The starting design is a 71-residue minibinder that rests its second and third helices against the target, [ribosomal protein bS18]-alanine N-acetyltransferase from Bacillales. A loop then leads into a short strand near the binder's C-terminus, which pairs with a target strand through backbone hydrogen bonds.

Target sequence: MSDSLMFRRMRTEDIDQVLIVERESFTLPWSREAFYNELNTNQYAIYLVIEDEGKIVGYCGAWIVLDEAHITNIAILPEYRGQKLGEALLVKMIEVALSKQVIKMTLEVRVSNITAQSLYKKLGFQTGGTRKNYYTDNQEDAYVMWVNLS

Starting design: MEDLREVGRPLLKKFKEMYERGEIKSPGEFVVELLERMYEFDEDFTEEEREELREAMEELREIFKDFRTEI

Modelled complex:
Amino acid sequence: MSDSLMFRRMRTEDIDQVLIVERESFTLPWSREAFYNELNTNQYAIYLVIEDEGKIVGYCGAWIVLDEAHITNIAILPEYRGQKLGEALLVKMIEVALSKQVIKMTLEVRVSNITAQSLYKKLGFQTGGTRKNYYTDNQEDAYVMWVNLS
Amino acid sequence: MEDLREVGRPLLKKFKEMYERGEIKSPGEFVVELLERMYEFDEDFTEEEREELREAMEELREIFKDFRTEI
Repeated sequence: MSDSLMFRRMRTEDIDQVLIVERESFTLPWSREAFYNELNTNQYAIYLVIEDEGKIVGYCGAWIVLDEAHITNIAILPEYRGQKLGEALLVKMIEVALSKQVIKMTLEVRVSNITAQSLYKKLGFQTGGTRKNYYTDNQEDAYVMWVNLS
Repeated sequence: MEDLREVGRPLLKKFKEMYERGEIKSPGEFVVELLERMYEFDEDFTEEEREELREAMEELREIFKDFRTEI
């Protein structure tokens, strides 16, 4: 892993760069206001970024509710993909979750996203249920995947 | 296949109506409203309350949709 990469909590000042990652990654990006509210209003939210010498190149969010973590979104800038940065970011989120006594983590992933599913399985996630027509851009189903951390 | 959403709980029904009317506009607003309204800042949840909250979180994920990964 490059020694120029830093993993840290997302800050309000990052939002403009996070929106670039968001728009480069998703057809239906979250708004500036949604990220602002996650950082400043949603006390259950934890957001992490990967920074490369001041440039935000990826982010991951989760909600910690009781003893469960619910991943919201995870994205890496296209030119930084394929370098295991998504894996590293998720491992950092798992570490944060463990420090907060979380015992179970869950997420949704497109049924067609084999690369992400394989990464999640490598980290111990198992495929559970299916949410029909979950991704509204193309009506694709999502798998719900989960992992016991305890 | 049974409907995986829980209907019939008055508070969850109210929140779903608020979302449909545009009174809750982001998923983060929903989870805050649910926890603050449903559980009144109670640090000691009963097992029944924990199960209700897990069901509410499942419903929230179904209502908002589009939680995503691009890595």

All structures and effects on binding described here are computed predictions, not laboratory measurements. Each mutant makes one substitution in the parent sequence, meaning the best binder so far.

## Mutant 1

Problem: Arg50, in the binder's third helix, lies against target Leu66. After changing Arg50 to Lys, is the binder predicted to attach better?

Solution: No, it is predicted to attach far less well, and no reliable bound arrangement emerges. Lysine keeps the positive charge, so arginine's longer reach or broad, flat tip may be what matters. Arg50 stays.

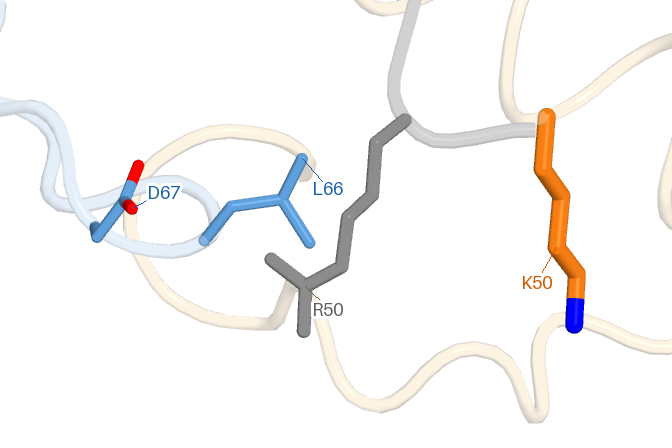
Arg50 to Lys, overlaid on the parent's pose near target Leu66 and Asp67, with the old side chain gray, the new one orange and target residues blue. These views use one predicted model apiece and draw its polar contacts as dashes; the discussion ignores those that don't recur across predictions.

## Mutant 2

Problem: Consider Glu33 to Asp, at a position in the binder's second helix with no consistent target contact. Does it raise, lower or preserve predicted binding?

Solution: It lowers predicted binding sharply, leaving the binder's placement uncertain. Contacts do not explain this, though aspartate suits helices less well and might unsettle the fold. Glu33 is retained.

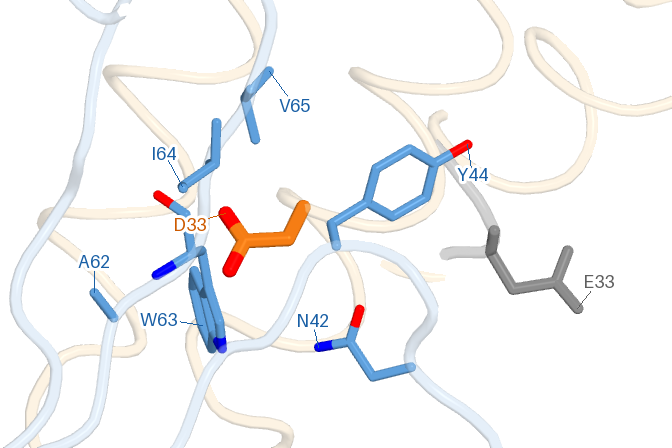
Glu33 to Asp, overlaid on the parent's pose, with target Asn42, Tyr44 and Trp63.

## Mutant 3

Problem: Val31, in the binder's second helix, touches target Trp63. Assume Val31 to Leu is introduced. Is binding predicted to drop?

Solution: No, it is predicted to rise. Leu31 keeps target Trp63 and also reaches Tyr44, so the longer hydrophobic side chain probably fills this aromatic patch better. Elsewhere, binder Arg50 gains a salt bridge to target Asp67, although binder Glu36 loses its hydrogen bond to target Gln43 and binder Arg61 approaches the like charge of target Arg131. Leu31 enters the parent sequence.

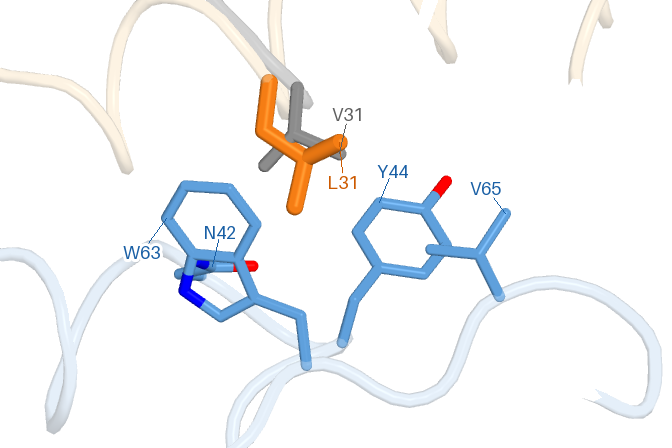
Val31 to Leu beside target Asn42, Tyr44, Trp63 and Val65.

## Mutant 4

Problem: Binder Phe67, in the loop before the strand, nestles against target Trp30, Trp63 and Thr72, and its backbone hydrogen-bonds to Tyr135. Does Phe67 to Met improve predicted attachment?

Solution: No, predicted attachment is far weaker. Met67 touches target Glu108 and Tyr134 but gives up Trp30, while binder Thr69 stops packing against target Tyr120. A flexible chain seems a poor replacement for a ring beside the tryptophans. Phe67 stays.

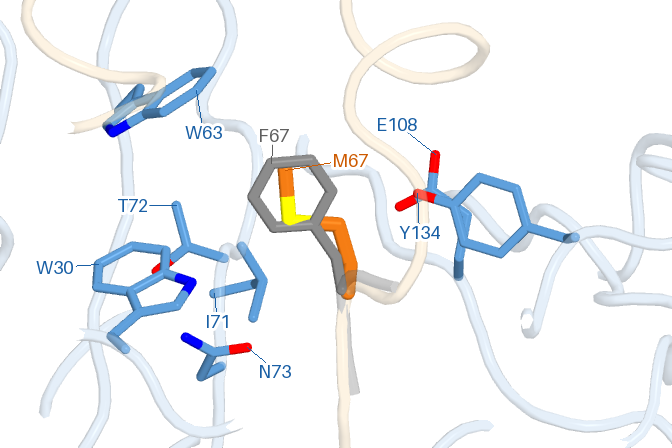
Phe67 to Met among target Trp30, Trp63, Thr72, Glu108 and Tyr134.

## Mutant 5

Problem: Asp66, in the same binder loop, rests on target Thr136 and hydrogen-bonds to its side chain and backbone. Does Asp66 to Val raise, lower or preserve modelled binding?

Solution: It greatly lowers modelled binding. Val66 only grazes target Trp30 and Asn73. Binder Arg61 switches hydrogen-bond partners, and binder Phe67 loses target Trp30. Valine's side chain cannot hydrogen-bond, which likely releases the loop from target Thr136. Asp66 is kept.

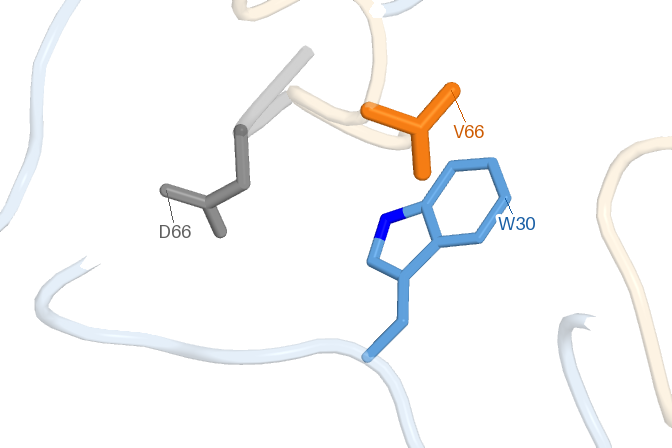
Asp66 to Val near target Trp30, with the parent overlaid on the mutant's pose.

## Mutant 6

Problem: Binder Phe67 sits against target Trp30, Trp63 and Thr72. Assume Phe67 to Leu is introduced. Is binding predicted to drop?

Solution: Yes, it is predicted to drop steeply, with no dependable pose. Since methionine also fares badly, hydrophobicity alone appears insufficient, and the ring's size or flat shape probably matters. The parent sequence is unchanged.

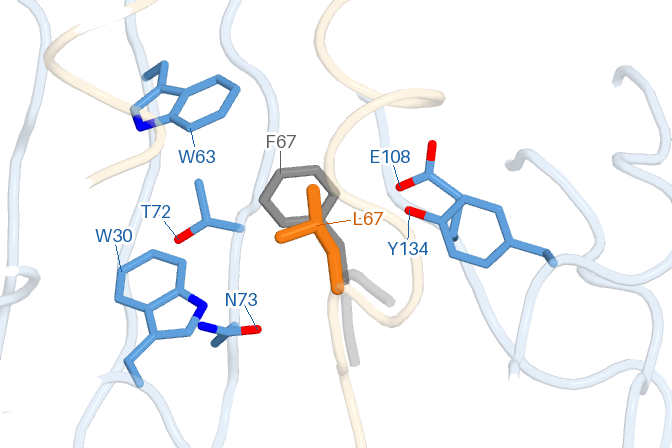
Phe67 to Leu with target Trp30, Trp63, Thr72 and Tyr134.

## Mutant 7

Problem: The binder's terminal Ile71 contacts target Ile76, Gly86, Ala116 and Leu119. After Ile71 to Glu, is the binder expected to attach better?

Solution: No, it is expected to attach much less well, and cannot be placed with confidence. Putting a carboxylate in this nonpolar pocket would likely strip it of water without supplying a partner. Ile71 remains.

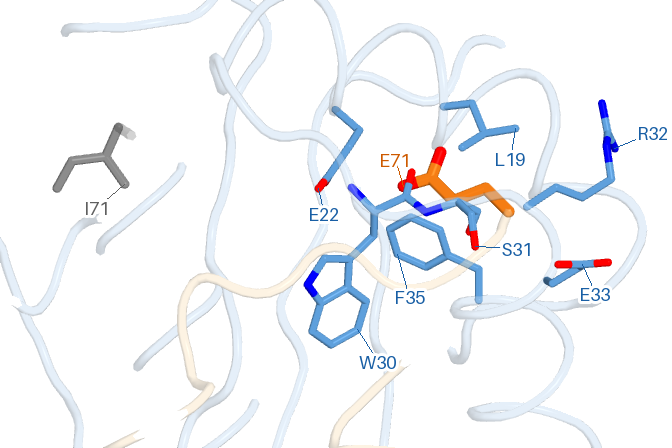
Ile71 to Glu, overlaid on the parent's pose, with target Leu19, Glu22, Trp30 and Phe35.

## Mutant 8

Problem: Arg68, in the binder's strand, forms a salt bridge with target Glu22, lies against Phe26 and Tyr135, and hydrogen-bonds to Leu28, Asn73 and Ile74. Does Arg68 to Ile raise, lower or preserve predicted binding?

Solution: It lowers predicted binding. Ile68 keeps the aromatic contacts and its own backbone bonds, and touches target Arg110, but the side-chain links to target Glu22, Leu28 and Asn73 vanish. Binder Glu70 also shifts its salt bridge from target Arg81 to Arg110. Losing polar contacts at position 68 without replacement may explain the decline. Arg68 stays.

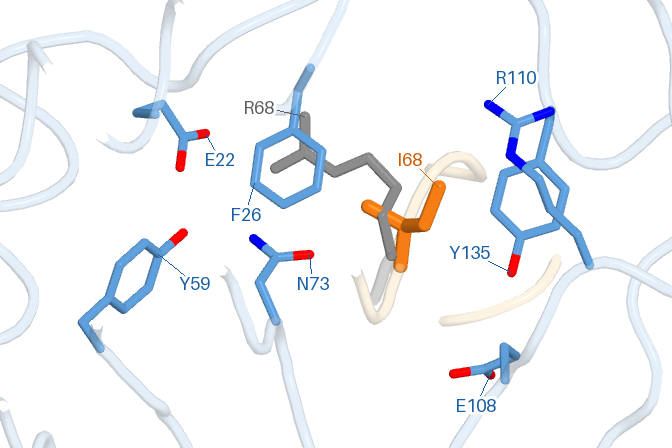
Arg68 to Ile among target Glu22, Phe26, Asn73, Arg110 and Tyr135.

## Mutant 9

Problem: Glu70, in the binder's strand, touches target Ser25 and Phe26, pairs with the backbone of Ile74 and Ile76, and forms a salt bridge with Arg81. With Glu70 to Val, is binding predicted to drop?

Solution: Yes, it is predicted to drop. Val70 preserves the packing and strand pairing but merely touches target Arg81, pointing to the lost charge pair as the likely cost. Glu70 is retained.

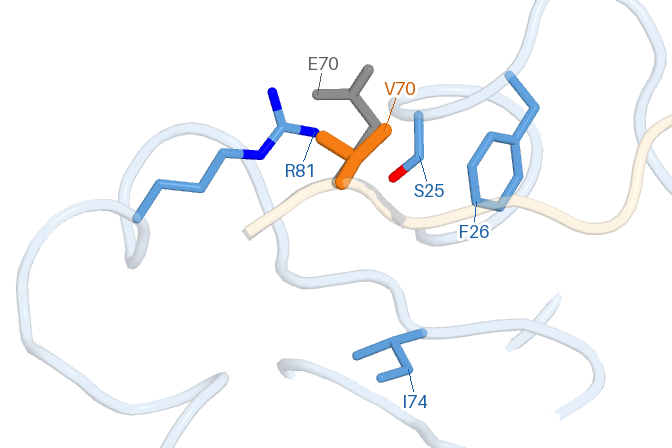
Glu70 to Val beside target Ser25, Phe26, Ile74 and Arg81.

## Mutant 10

Problem: Gly28, in the binder's second helix, just brushes target Glu38, Asn42 and Trp63. Does Gly28 to Tyr improve predicted attachment?

Solution: No, predicted attachment is far poorer, and no convincing complex forms. The helix probably passes too close to the target here to admit a bulky ring. Gly28 stays.

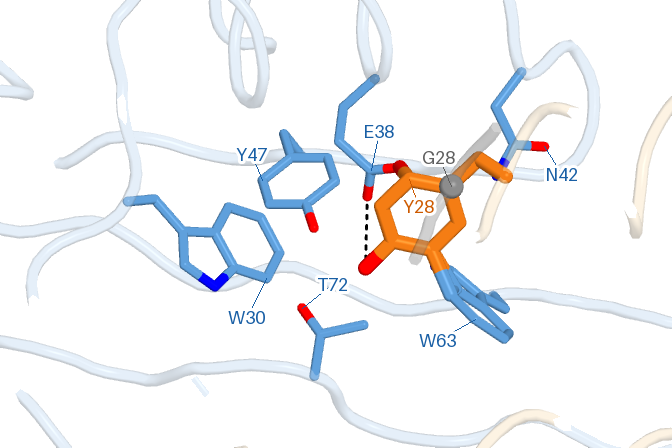
Gly28 to Tyr with target Trp30, Glu38, Asn42 and Trp63.

## Mutant 11

Problem: Leu53, in the binder's third helix, leans on target Val65 and Leu66. Consider Leu53 to Ile. Does it raise, lower or preserve computed binding?

Solution: It lowers computed binding severely, and the pose becomes unreliable. The two side chains are equal in size, so branching next to the backbone may disturb the helix or its packing. Leu53 is kept.

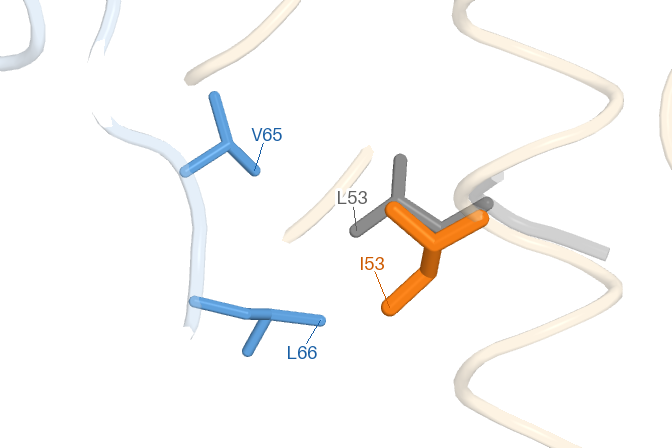
Leu53 to Ile beside target Val65 and Leu66.

## Mutant 12

Problem: Asp42, in the loop between the binder's second and third helices, has no lasting target contact. Assume Asp42 to Ala is introduced. Is binding predicted to drop?

Solution: No, it is predicted to rise greatly. Ala42 has no lasting target contact either, so direct contacts do not explain the gain. The backbone of binder Lys25 now hydrogen-bonds to target Ser31, binder Glu36 regains target Gln43, and binder Arg61 no longer crowds target Arg131, while binder Leu53 and Leu60 lose some packing. Removing a charge from this acidic loop may let the helices settle differently. Ala42 joins Leu31 in the parent sequence.

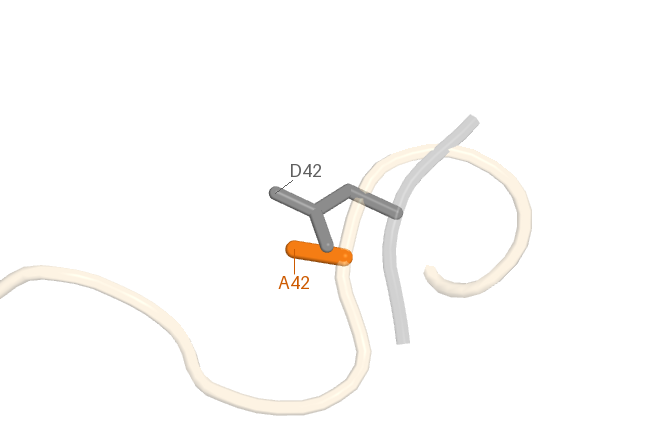
Asp42 to Ala, with no target residue near enough to draw.

## Mutant 13

Problem: Glu58, in the binder's third helix, makes a salt bridge with target Arg131. After Glu58 to Pro, is the binder predicted to attach better?

Solution: No, it is predicted to attach far less well, with no trustworthy placement. Proline both removes the charge and tends to break helices, and either effect could be responsible. Glu58 remains.

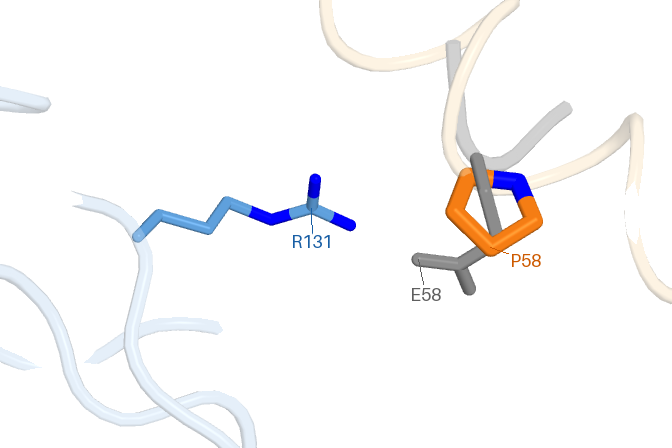
Glu58 to Pro beside target Arg131.

## Mutant 14

Problem: Binder Arg68 still pairs with target Glu22, contacts Phe26 and Tyr135, and hydrogen-bonds to Leu28, Asn73 and Ile74. Does Arg68 to Thr raise, lower or preserve predicted binding?

Solution: It roughly preserves predicted binding. Thr68 loses target Glu22 and Leu28 but keeps the aromatic contacts and its own backbone bonds, and adds a hydrogen bond to target Tyr135. Binder Tyr39 gains target Leu66, while binder Leu31 loses target Tyr44 and binder Glu70 loses its salt bridge to target Arg81.

The Glu22 bridge thus appears dispensable. Threonine's hydroxyl may compensate where isoleucine cannot, although the two mutants have different parent sequences. With no clear gain, Arg68 stays.

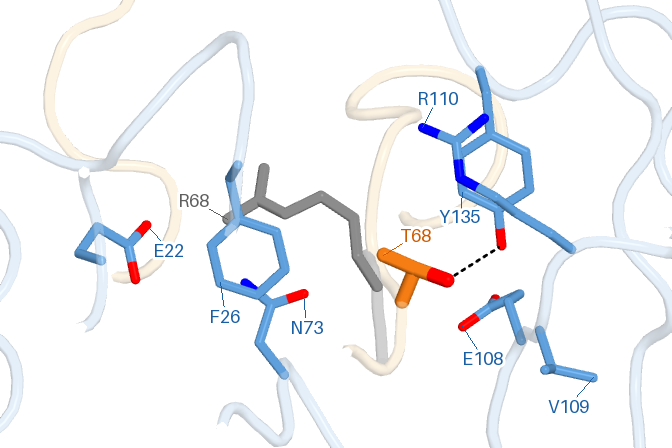
Arg68 to Thr among target Glu22, Phe26, Asn73 and Tyr135.

## Mutant 15

Problem: Lys65, in the binder loop before the strand, lies along target Tyr134 and Thr136 and hydrogen-bonds to the Asn133 backbone. With Lys65 to Met, is binding predicted to drop?

Solution: Yes, a large drop is predicted. Met65 retains only target Tyr134, which loses its backbone bond with binder Asp66 and its packing with binder Phe67. Binder Glu36 also loses target Gln43. Lysine's amino group probably helps pin the whole loop in place. Lys65 is kept.

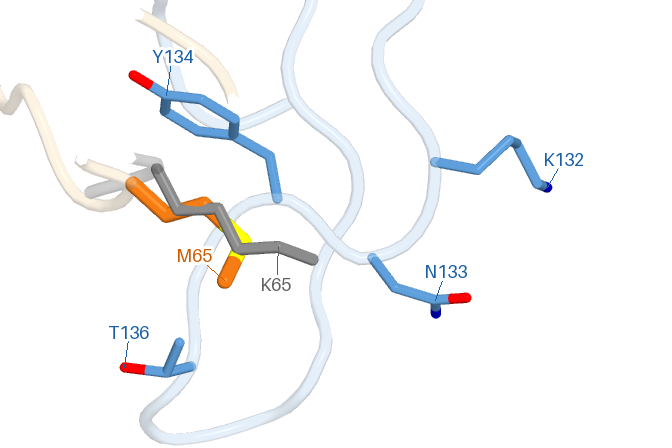
Lys65 to Met with target Lys132, Asn133, Tyr134 and Thr136.

## Mutant 16

Problem: Glu43, in the loop between the binder's second and third helices, makes no persistent target contact. Does Glu43 to Gly improve predicted attachment?

Solution: No, predicted attachment is about as before. Gly43 likewise has no regular partner on the target, suggesting that this side chain contributes little. The substitution is not carried forward.

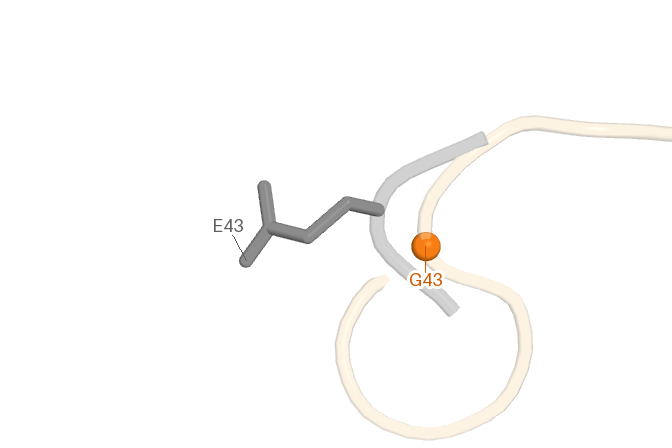
Glu43 to Gly, with no target residue close enough to show.

## What the target wants

The best design carries Val31 to Leu and Asp42 to Ala. It has a confidently modelled interface and is predicted to bind far better than the start.

Final design: MEDLREVGRPLLKKFKEMYERGEIKSPGEFLVELLERMYEFAEDFTEEEREELREAMEELREIFKDFRTEI

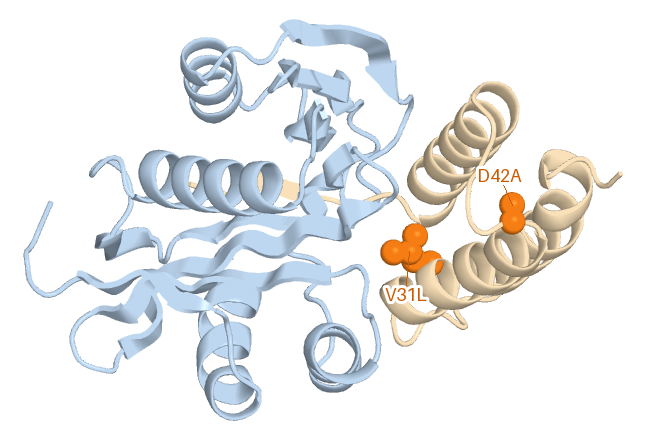
The whole final complex, with the target pale blue, the binder pale orange, and binder Leu31 and Ala42 as orange spheres.

The predictions favor a well-anchored loop and terminal strand. In the binder's loop, that means hydrogen-bonding side chains at Lys65 and Asp66 for target Asn133 and Thr136, and an aromatic Phe67 for target Trp30 and Trp63. Further along, it means an acidic Glu70 near target Arg81 and a hydrophobic Ile71 in the nonpolar pocket. Binder position 68 accepts arginine or threonine, both able to hydrogen-bond, and does less well with isoleucine.

Along the binder's helices, the predictions favor tiny Gly28, leucine at 31 against target Tyr44 and Trp63, Arg50 and Leu53 beside target Leu66, and glutamate over proline at 58, facing target Arg131. Alanine is preferred to aspartate at binder position 42, apparently indirectly. The changes to avoid are bulk at 28, charge at 71, nonpolar replacements for the polar anchors, and loss of the ring at 67. Even conservative substitutions at 33, 50 and 53 carry large predicted costs.